# Designing a nanobody against an FG-GAP repeat-containing protein from Parafilimonas

Target sequence: MMLLPNIFHKYRCMKPSLFFTCLFLFIFSTVQSAAQSKKFDTTVKMGEQGFRVECNNKNADKNEVTVSPINLQVSGRKPSFSVYGKVLNAFTDDMNDDGRPDLAICVYSGDNDAIGSVVAISYNADKGFDPIFFPDIYLDAKIREGYKGYDVFSPLTGTLMRKFPVYMPGDAADKPTGGTRVVQYKAMMENGRQSFKVLRSYDTK

Starting nanobody, numbered sequentially along its chain: QVQLQESGGGLVQPGGSLRLSCAASGSISGFFYLGWYRQPPGKQREWVATIWLGFIRTYADSVKGRFAISRDNAKNTVYLQMNDLKPEDTAVYYCNAYRAGRDSWGQGTQVTVSS

The predicted pose of the binder on its target:
Amino acid sequence: MMLLPNIFHKYRCMKPSLFFTCLFLFIFSTVQSAAQSKKFDTTVKMGEQGFRVECNNKNADKNEVTVSPINLQVSGRKPSFSVYGKVLNAFTDDMNDDGRPDLAICVYSGDNDAIGSVVAISYNADKGFDPIFFPDIYLDAKIREGYKGYDVFSPLTGTLMRKFPVYMPGDAADKPTGGTRVVQYKAMMENGRQSFKVLRSYDTK
Amino acid sequence: QVQLQESGGGLVQPGGSLRLSCAASGSISGFFYLGWYRQPPGKQREWVATIWLGFIRTYADSVKGRFAISRDNAKNTVYLQMNDLKPEDTAVYYCNAYRAGRDSWGQGTQVTVSS
């Protein structure tokens, strides 16, 4: 089971009770703390190699992300690009089985920053950076059944795991009763580009 | 969902040049990925060039040094400059845009390189 309010403290910046608590306990820094608590600045590594991911998350809908390689041979300037949503997590793993770190950036949008997706970047020392495309969940009718967001993404042995609560008809927004859907993705080369493809999907209680 | 329309294809002699354009129906600023693909006669569609993460340009080995991808955000247009064209570059060329887990594809423009 996902405890939606509790598990999203780490991966999400916004809860109603947090605002009220901050006002009562942190009168001197409430405004600055709220602004800084939404900034994302995290380093993720596989061994000594990895990425620093920065996003100030100032805007509700479109934010700038900067990616700084760590101990990777790359030429040119740091990648800097827009995402539609807020960056609330990032991780690295060898997601395409080439022995090198790849980056997954978890981007959340919509009401309550609930709708998760991934911007994924593979690294190849000979080719530089290359995308691994992550599919829109709404294009898969079976997987999207009962989906209202609150995704948690994580690596698992070269695959990408996505977990979210399943809402049954009539469920209240804070009380999903359909268990948890787990979707496991694998990066695959198809028609000259890398994309995550569903390996398996199942529900748990 | 952006609509894409290619233009600039045609017949050209080996060693010649063409510039393809891809006009988008909306803003292309902030697109994660903009790219060109081609489908040679009787073959599967293959990747040609990408401009992504705002400025990173990558190319298939078969076109490196001869082709250059660029974008003009003010005109919502992506370009493919093709130089030193060879008969094996004959194909229908497709523009592709990717955002928020979804692809958009153009209708294609024919490029024919023949002596």
């Amino acid at each position: 089971m996902m405890l939606l309010p509790n598990i999203f403290h780490k991966y999400r910046c916004m809860k109603p009770s947090l605002f009220f608590t901050c006002l009562f306990l942190f009168i001197f820094s409430t405004v600055q703390s709220a602004a800084q608590s939404k900034k994302f600045d995290t380093t993720v590594k596989m061994g000594e190699q990895g990425f620093r991911v920065e996003c100030n998350n100032k805007n509700a809908d479109k934010n700038e992300v900067t990616v700084s390689p760590i101990n990777l041979q790359v030429s040119g300037r740091k990648p800097s690009f827009s995402v539609y949503g807020k960056v609330l997590n990032a991780f690295t793993d060898d997601m395409n089985d080439d022995g090198r770190p790849d980056l997954a950036i978890c981007v959340y949008s919509g009401d309550n920053d609930a709708i998760g997706s991934v911007v994924a970047i593979s690294y190849n020392a000979d080719k530089g950076f290359d995308p691994i495309f992550f599919p829109d969940i709404y294009l898969d009718a079976k997987i999207r059944e009962g989906y209202k967001g609150y995704d948690v993404f994580s690596p698992l042995t070269g695959t990408l795991m996505r977990k979210f609560p399943v809402y049954m008809p009539g469920d209240a927004a804070d009380k999903p009763t359909g268990g948890t859907r787990v979707v496991q993705y694998k990066a695959m080369m198809e028609n000259g580009r890398q994309s995550f493809k569903v390996l398996r999907s199942y529900d748990t209680k | 969902q952006v609509q894409l329309q290619e233009s600039g294809g045609g017949l050209v002699q080996p060693g010649g040049s063409l510039r393809l354009s891809c006009a988008a129906s909306g803003s292309i600023s902030g697109f994660f990925y903009l790219g060109w693909y081609r489908q040679p006669p009787g073959k599967q569609r293959e990747w040609v060039a990408t401009i992504w993460l705002g400025f990173i340009r990558t190319y298939a080995d078969s076109v490196k040094g001869r082709f250059a991808i660029s974008r003009d955000n003010a005109k919502n247009t992506v370009y493919l400059q093709m130089n030193d064209l060879k008969p094996e570059d004959t194909a229908v060329y497709y523009c592709n845009a990717y955002r928020a887990g979804r692809d958009s594809w153009g209708q294609g423009t024919q490029v024919t390189v023949s002596s």

Every structure described here is computed rather than measured, as is every verdict on whether a change helps, harms or preserves binding.

1. Tyr33Phe, in the binder's CDR1, comes out about level with the starting design in the prediction. Tyr33 rests against Pro131 and Phe133 of the target, and phenylalanine does the same. These contacts appear to need only the aromatic ring, so losing the hydroxyl makes little difference in this pose. The starting design remains the incumbent, the best design so far.

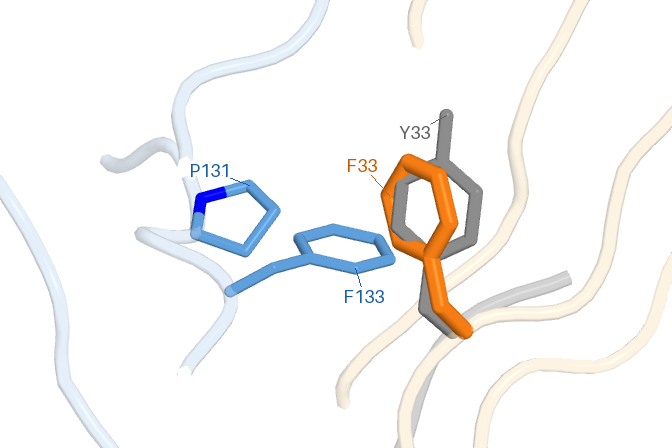
Tyr33Phe beside target Pro131 and Phe133, with the old side chain in gray, the new one in orange and the target's residues in blue. In every panel, a dashed line is a polar contact in that particular model; the description keeps to bonds found in a majority of the models.

2. Leu53Phe in CDR2, together with Tyr98Ile and Gly101Gln in CDR3, is predicted to bind far worse. In the incumbent, Leu53 lies against the target's Pro79, Phe81 and Ile121. Tyr98 meets target Phe133 and hydrogen-bonds to the backbone of Phe134, while Gly101 forms a main-chain hydrogen bond with target Asp136. The variant cannot be placed reliably on the target. Added bulk at positions 53 and 101 and the loss of the aromatic ring at 98 are all plausible causes, but their effects cannot be separated. None of the changes is kept.

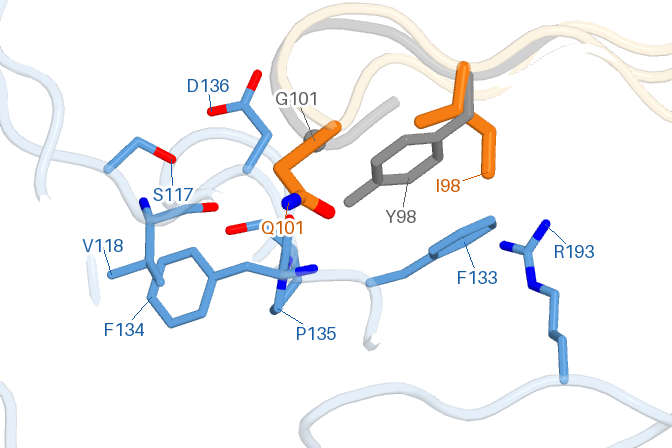
Gly101Gln and Tyr98Ile, with the variant laid onto the incumbent's pose, near target Phe133, Phe134, Pro135 and Asp136.

3. With Phe55Tyr in CDR2 and Arg99Gln and Ala100Thr in CDR3, the design comes out ahead in the prediction. Phe55 lay along the target loop of Arg77, Lys78 and Pro79; tyrosine touches Arg77 and hydrogen-bonds to its backbone. Gln99 keeps the arginine's contact with target Tyr84 and adds hydrogen bonds to Ser82, including its backbone. Ala100 only grazed target Asp136, whereas Thr100 bonds to the backbone of Tyr84 and nestles against Tyr84 and Val107.

The binder also shifts on the target. In CDR1, the backbone of Ser29 now bonds to target Lys62 and that of Gly30 to Ser82. In exchange, binder Ile56 leaves target Phe129, Gly101 loses its bond to Asp136, and Arg102 stops packing against that residue. The gain may come from neutral polar groups satisfying exposed backbone along the target's Ser82–Tyr84 strand and nearby loop, though no single change can be credited from this variant alone. It becomes the incumbent, with all three changes.

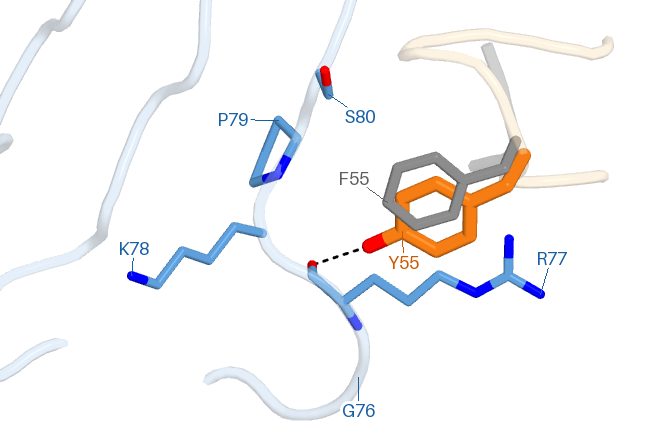
Phe55Tyr beside the target stretch from Gly76 to Ser80, including Arg77.

4. Gln99Arg, which restores the original residue, falls behind the incumbent in the prediction. Arginine still touches target Tyr84 but lacks glutamine's hydrogen bonds to Ser82. The bonds from binder Ser29 and Gly30 to target Lys62 and Ser82 disappear too. This reversal isolates a contribution from Gln99: its shorter side chain, with an amide that both donates and accepts hydrogen bonds, probably suits Ser82 and helps seat CDR1 alongside. Glutamine stays.

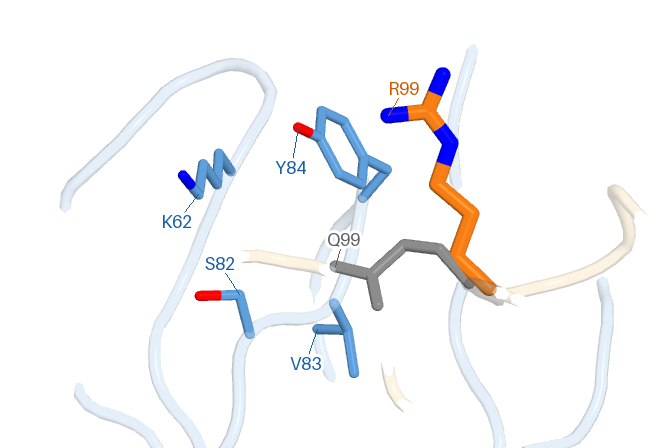
Gln99Arg near target Lys62, Ser82, Val83 and Tyr84.

5. Phe32Leu, in CDR1, is predicted to bind worse. Phe32 spans a hydrophobic patch formed by the target's Phe81, Val119, Ile121 and Pro131, of which leucine reaches only Phe81 and Val119. Binder Trp52 and Leu53 also lose touch with target Phe129, and Gly30 gives up part of its bonding to Ser82. A new hydrogen bond from framework Tyr37 to target Arg193 does not compensate. The patch seems to need the breadth of an aromatic ring, and Phe32 is retained.

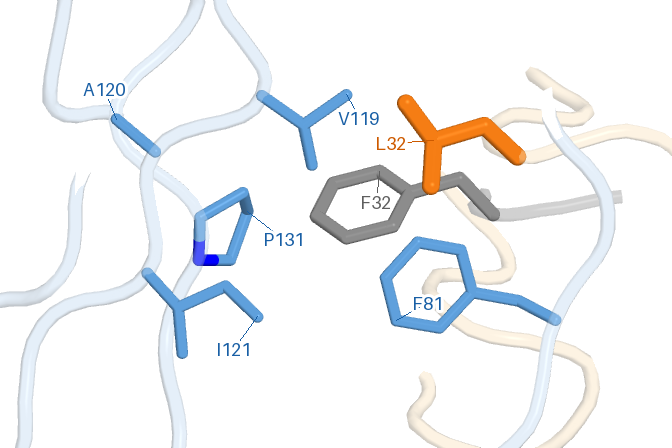
Phe32Leu among target Phe81, Val119, Ile121 and Pro131.

6. The prediction puts Ile56Arg, in CDR2, far behind the incumbent. Ile56 has no consistent contact with the target, while arginine forms a salt bridge with target Asp130 and a hydrogen bond to the backbone of Phe129. Binder Gln99 also packs against Ser82. However, binder Phe31 comes away from target Tyr84, and Leu53 from Ile121. The new polar contacts may be made at the expense of packing elsewhere, although that hardly accounts for so large a drop. Isoleucine stays.

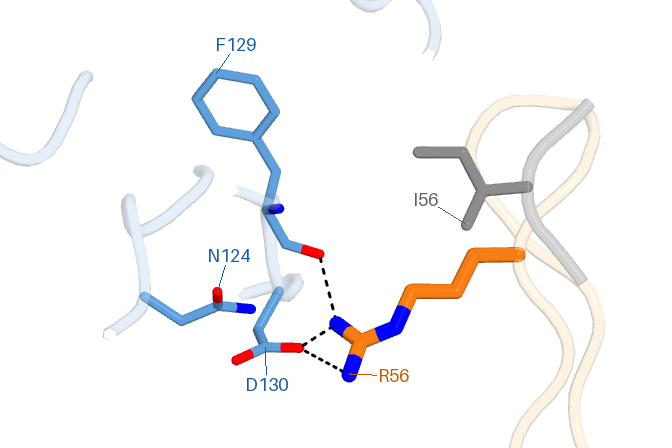
Ile56Arg near target Asn124, Phe129 and Asp130.

7. Tyr33Phe, now made in variant 3, is predicted to bind far worse. Tyr33 still lies on target Pro131 and Phe133 in the incumbent, but with phenylalanine no dependable binding pose emerges. The contacts do not explain this, since the hydroxyl has no identified partner on the target. A change tolerated in the starting design need not be tolerated once other residues and the pose have altered. Tyr33 is kept.

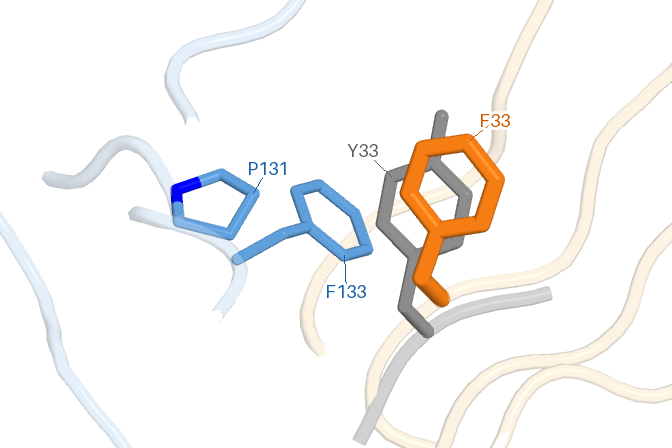
Tyr33Phe with target Pro131 and Phe133.

8. Leu53Phe, this time alone, comes out behind in the prediction. Phenylalanine touches the same target residues as leucine: Pro79, Phe81, Ile121 and Phe129. Framework Trp47 gains a contact with target Gly192, but CDR1 loosens, losing Ser29's bond to Lys62, part of Gly30's bonding to Ser82, and Phe31's contact with Tyr84. The larger ring plausibly nudges the binder off the target strand without reaching any new partner of its own. Leucine remains.

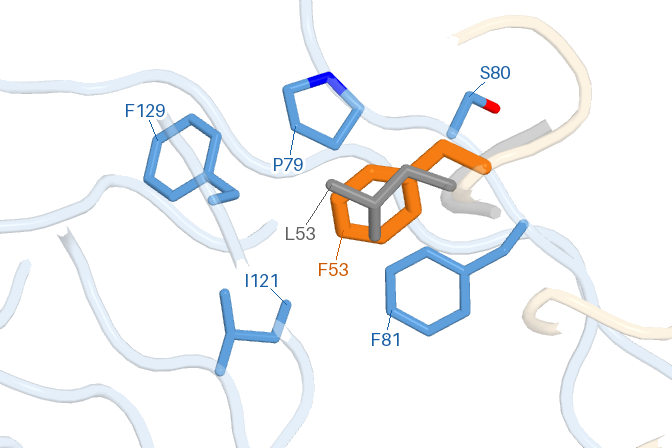
Leu53Phe among target Pro79, Phe81, Ile121 and Phe129.

9. Asp103Glu, in CDR3, is predicted to bind better. Both acids form a salt bridge with target Arg193, and with glutamate present, framework Tyr37 hydrogen-bonds to that arginine as well. The extra methylene may let the charges pair while leaving Arg193 well placed for the tyrosine. Glu103 joins the three changes from variant 3 in the new incumbent.

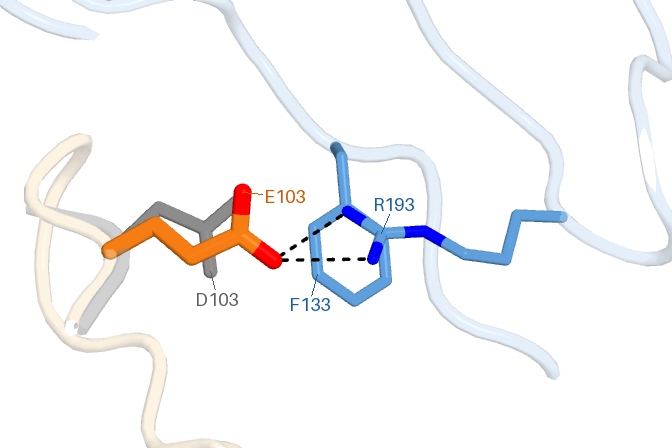
Asp103Glu near target Arg193 and Phe133.

10. Made in this incumbent, Tyr33Phe comes out far behind in the prediction. Tyrosine touches both Pro131 and Phe133 of the target, whereas phenylalanine keeps only Phe133. The hydroxyl may help position the ring in the shifted pose, a role it seemingly did not need to play in the starting design. The lost contact is a modest explanation for a large effect, but the result agrees with variant 7, and Tyr33 stays.

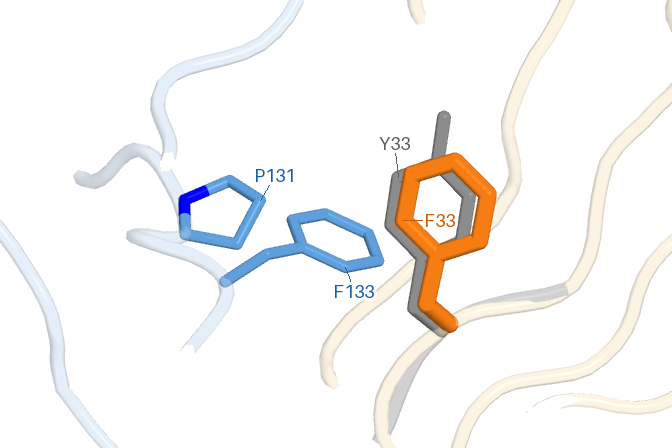
Tyr33Phe, made in the Glu103 design, beside target Pro131 and Phe133.

11. Predicted binding is far worse with Gly30Leu in CDR1. Gly30 uses its backbone to hydrogen-bond with target Ser82, including a main-chain pairing. Leucine loses these bonds and leans on target Lys62 instead. The binder shifts, its Phe31 leaving target Tyr84 and its Phe32 leaving Ile121 and Pro131. A side chain here probably disturbs the loop shape or close approach that glycine allows. The change is dropped.

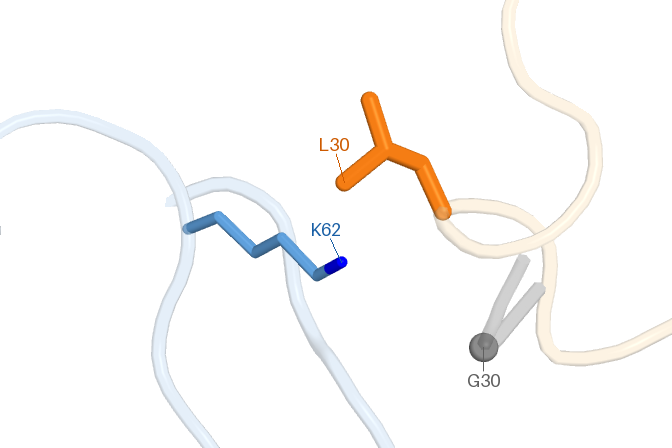
Gly30Leu beside target Lys62, with the old binder laid onto the new pose.

12. The combination of Gly54Tyr in CDR2 with Thr100Gln and Arg102Phe in CDR3 lands far behind in the prediction. In the incumbent, Gly54 just brushes target Arg77 and Ser80, and Arg102 is similarly marginal at Tyr84 and Ser109. Thr100 is well engaged, bonding to the backbone of Tyr84 and touching Tyr84 and Val107. The variant yields no trustworthy pose. Either new ring could crowd the interface, or glutamine could be too long to replace threonine; the cause is unresolved, and all three changes are discarded.

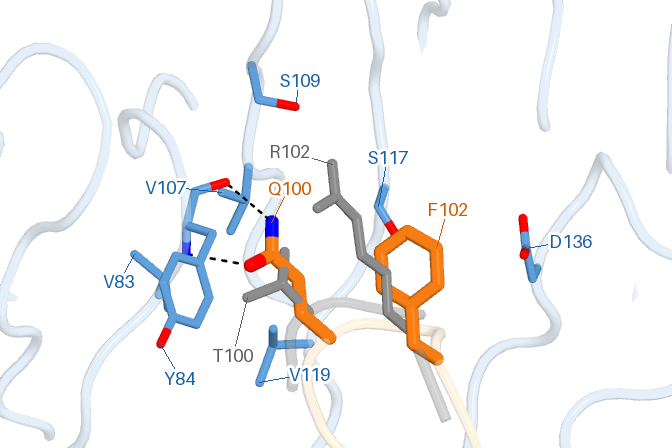
Thr100Gln and Arg102Phe near target Tyr84, Val107, Ser109 and Asp136.

13. Phe32Leu, repeated with Glu103 in place, is again predicted to bind worse. As before, leucine holds target Phe81 and Val119 but misses Ile121 and Pro131. Binder Gly30 loses its bonds to Ser82 and Phe31 its contact with Tyr84, while Trp47 picks up target Gly192. The same shortfall in two backgrounds supports the inference that the ring both covers the patch and steadies CDR1. Phe32 stays.

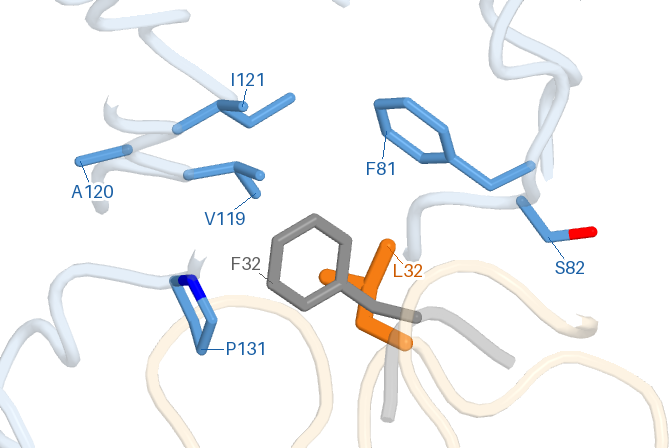
Phe32Leu with target Phe81, Ser82, Val119, Ile121 and Pro131.

14. A variant carrying Gly30Ser, Tyr55Gly and Gln99Asp is predicted to bind far worse. All three binder positions supply hydrogen bonds in the incumbent, Gly30 and Gln99 to target Ser82 and Tyr55 to the backbone of Arg77. No convincing pose is found for the variant. Serine restricts the CDR1 backbone, glycine removes the ring that lay on Arg77, and aspartate is shorter than glutamine and lacks its donor group. Any of these could be responsible, and the incumbent stands.

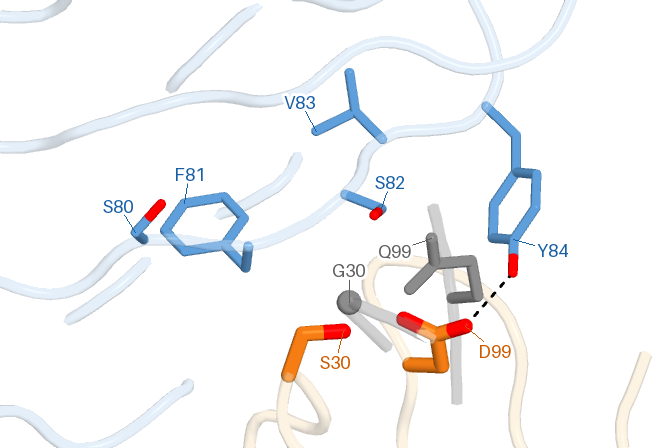
Gln99Asp and Gly30Ser along the target strand from Ser80 to Tyr84, including Ser82.

15. Gly30Ser on its own also comes out far behind in the prediction. Serine preserves glycine's backbone bonds to target Ser82, and the only contact lost is between binder Phe31 and target Tyr84. That seems too little to explain the drop. Taken with Gly30Leu, which loses that contact too, it suggests that the loop needs a conformation most accessible to glycine. Gly30 is retained.

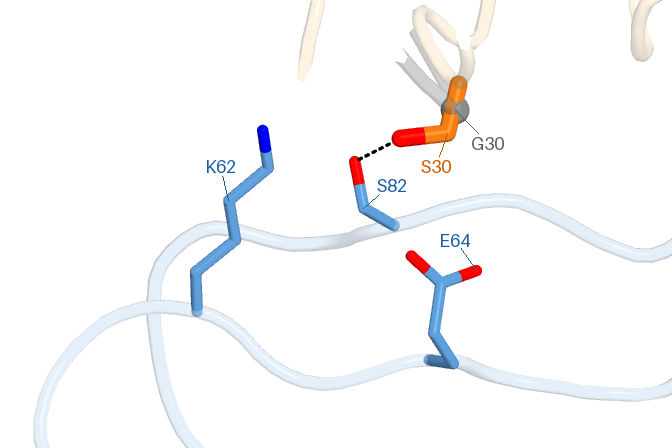
Gly30Ser near target Lys62, Glu64 and Ser82.

The best design overall is variant 9, which carries Phe55Tyr, Arg99Gln, Ala100Thr and Asp103Glu. It is predicted to bind far better than the starting nanobody, although its modelled interface is only moderately certain.

Final sequence: QVQLQESGGGLVQPGGSLRLSCAASGSISGFFYLGWYRQPPGKQREWVATIWLGYIRTYADSVKGRFAISRDNAKNTVYLQMNDLKPEDTAVYYCNAYQTGRESWGQGTQVTVSS

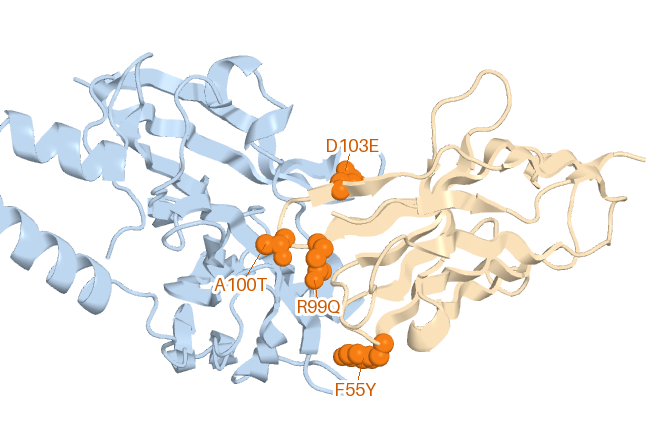
The final complex, with the target in pale blue, the binder in pale orange and the side chains that differ from the start as orange spheres.

Against this target, the predictions favor a binder that covers the hydrophobic surface around Phe81, Val119, Ile121, Phe129, Pro131 and Phe133 with closely fitted side chains. Phenylalanine is preferred to leucine at binder position 32, but leucine to phenylalanine at 53, and position 33 needs tyrosine in the final pose. Trp52 and Tyr98 add aromatic packing, though neither was varied alone.

Beside that surface, the predictions favor hydrogen bonds to the target's Ser82–Tyr84 strand, made by glycine at binder position 30 and glutamine at 99, with Phe31 resting on Tyr84. Thr100 on the same strand and Tyr55 at target Arg77 fit this pattern, but their individual benefits are unproven. Target Arg193 is best met by glutamate at 103, assisted by Tyr37.

The predictions disfavor even a small side chain at position 30, and arginine at 99 or 56, despite the salt bridge it offers at 56. Many of the variants that fall behind loosen CDR1 from Ser82 or Tyr84, so a new contact elsewhere is unlikely to pay if it disturbs the binder's hold on that strand.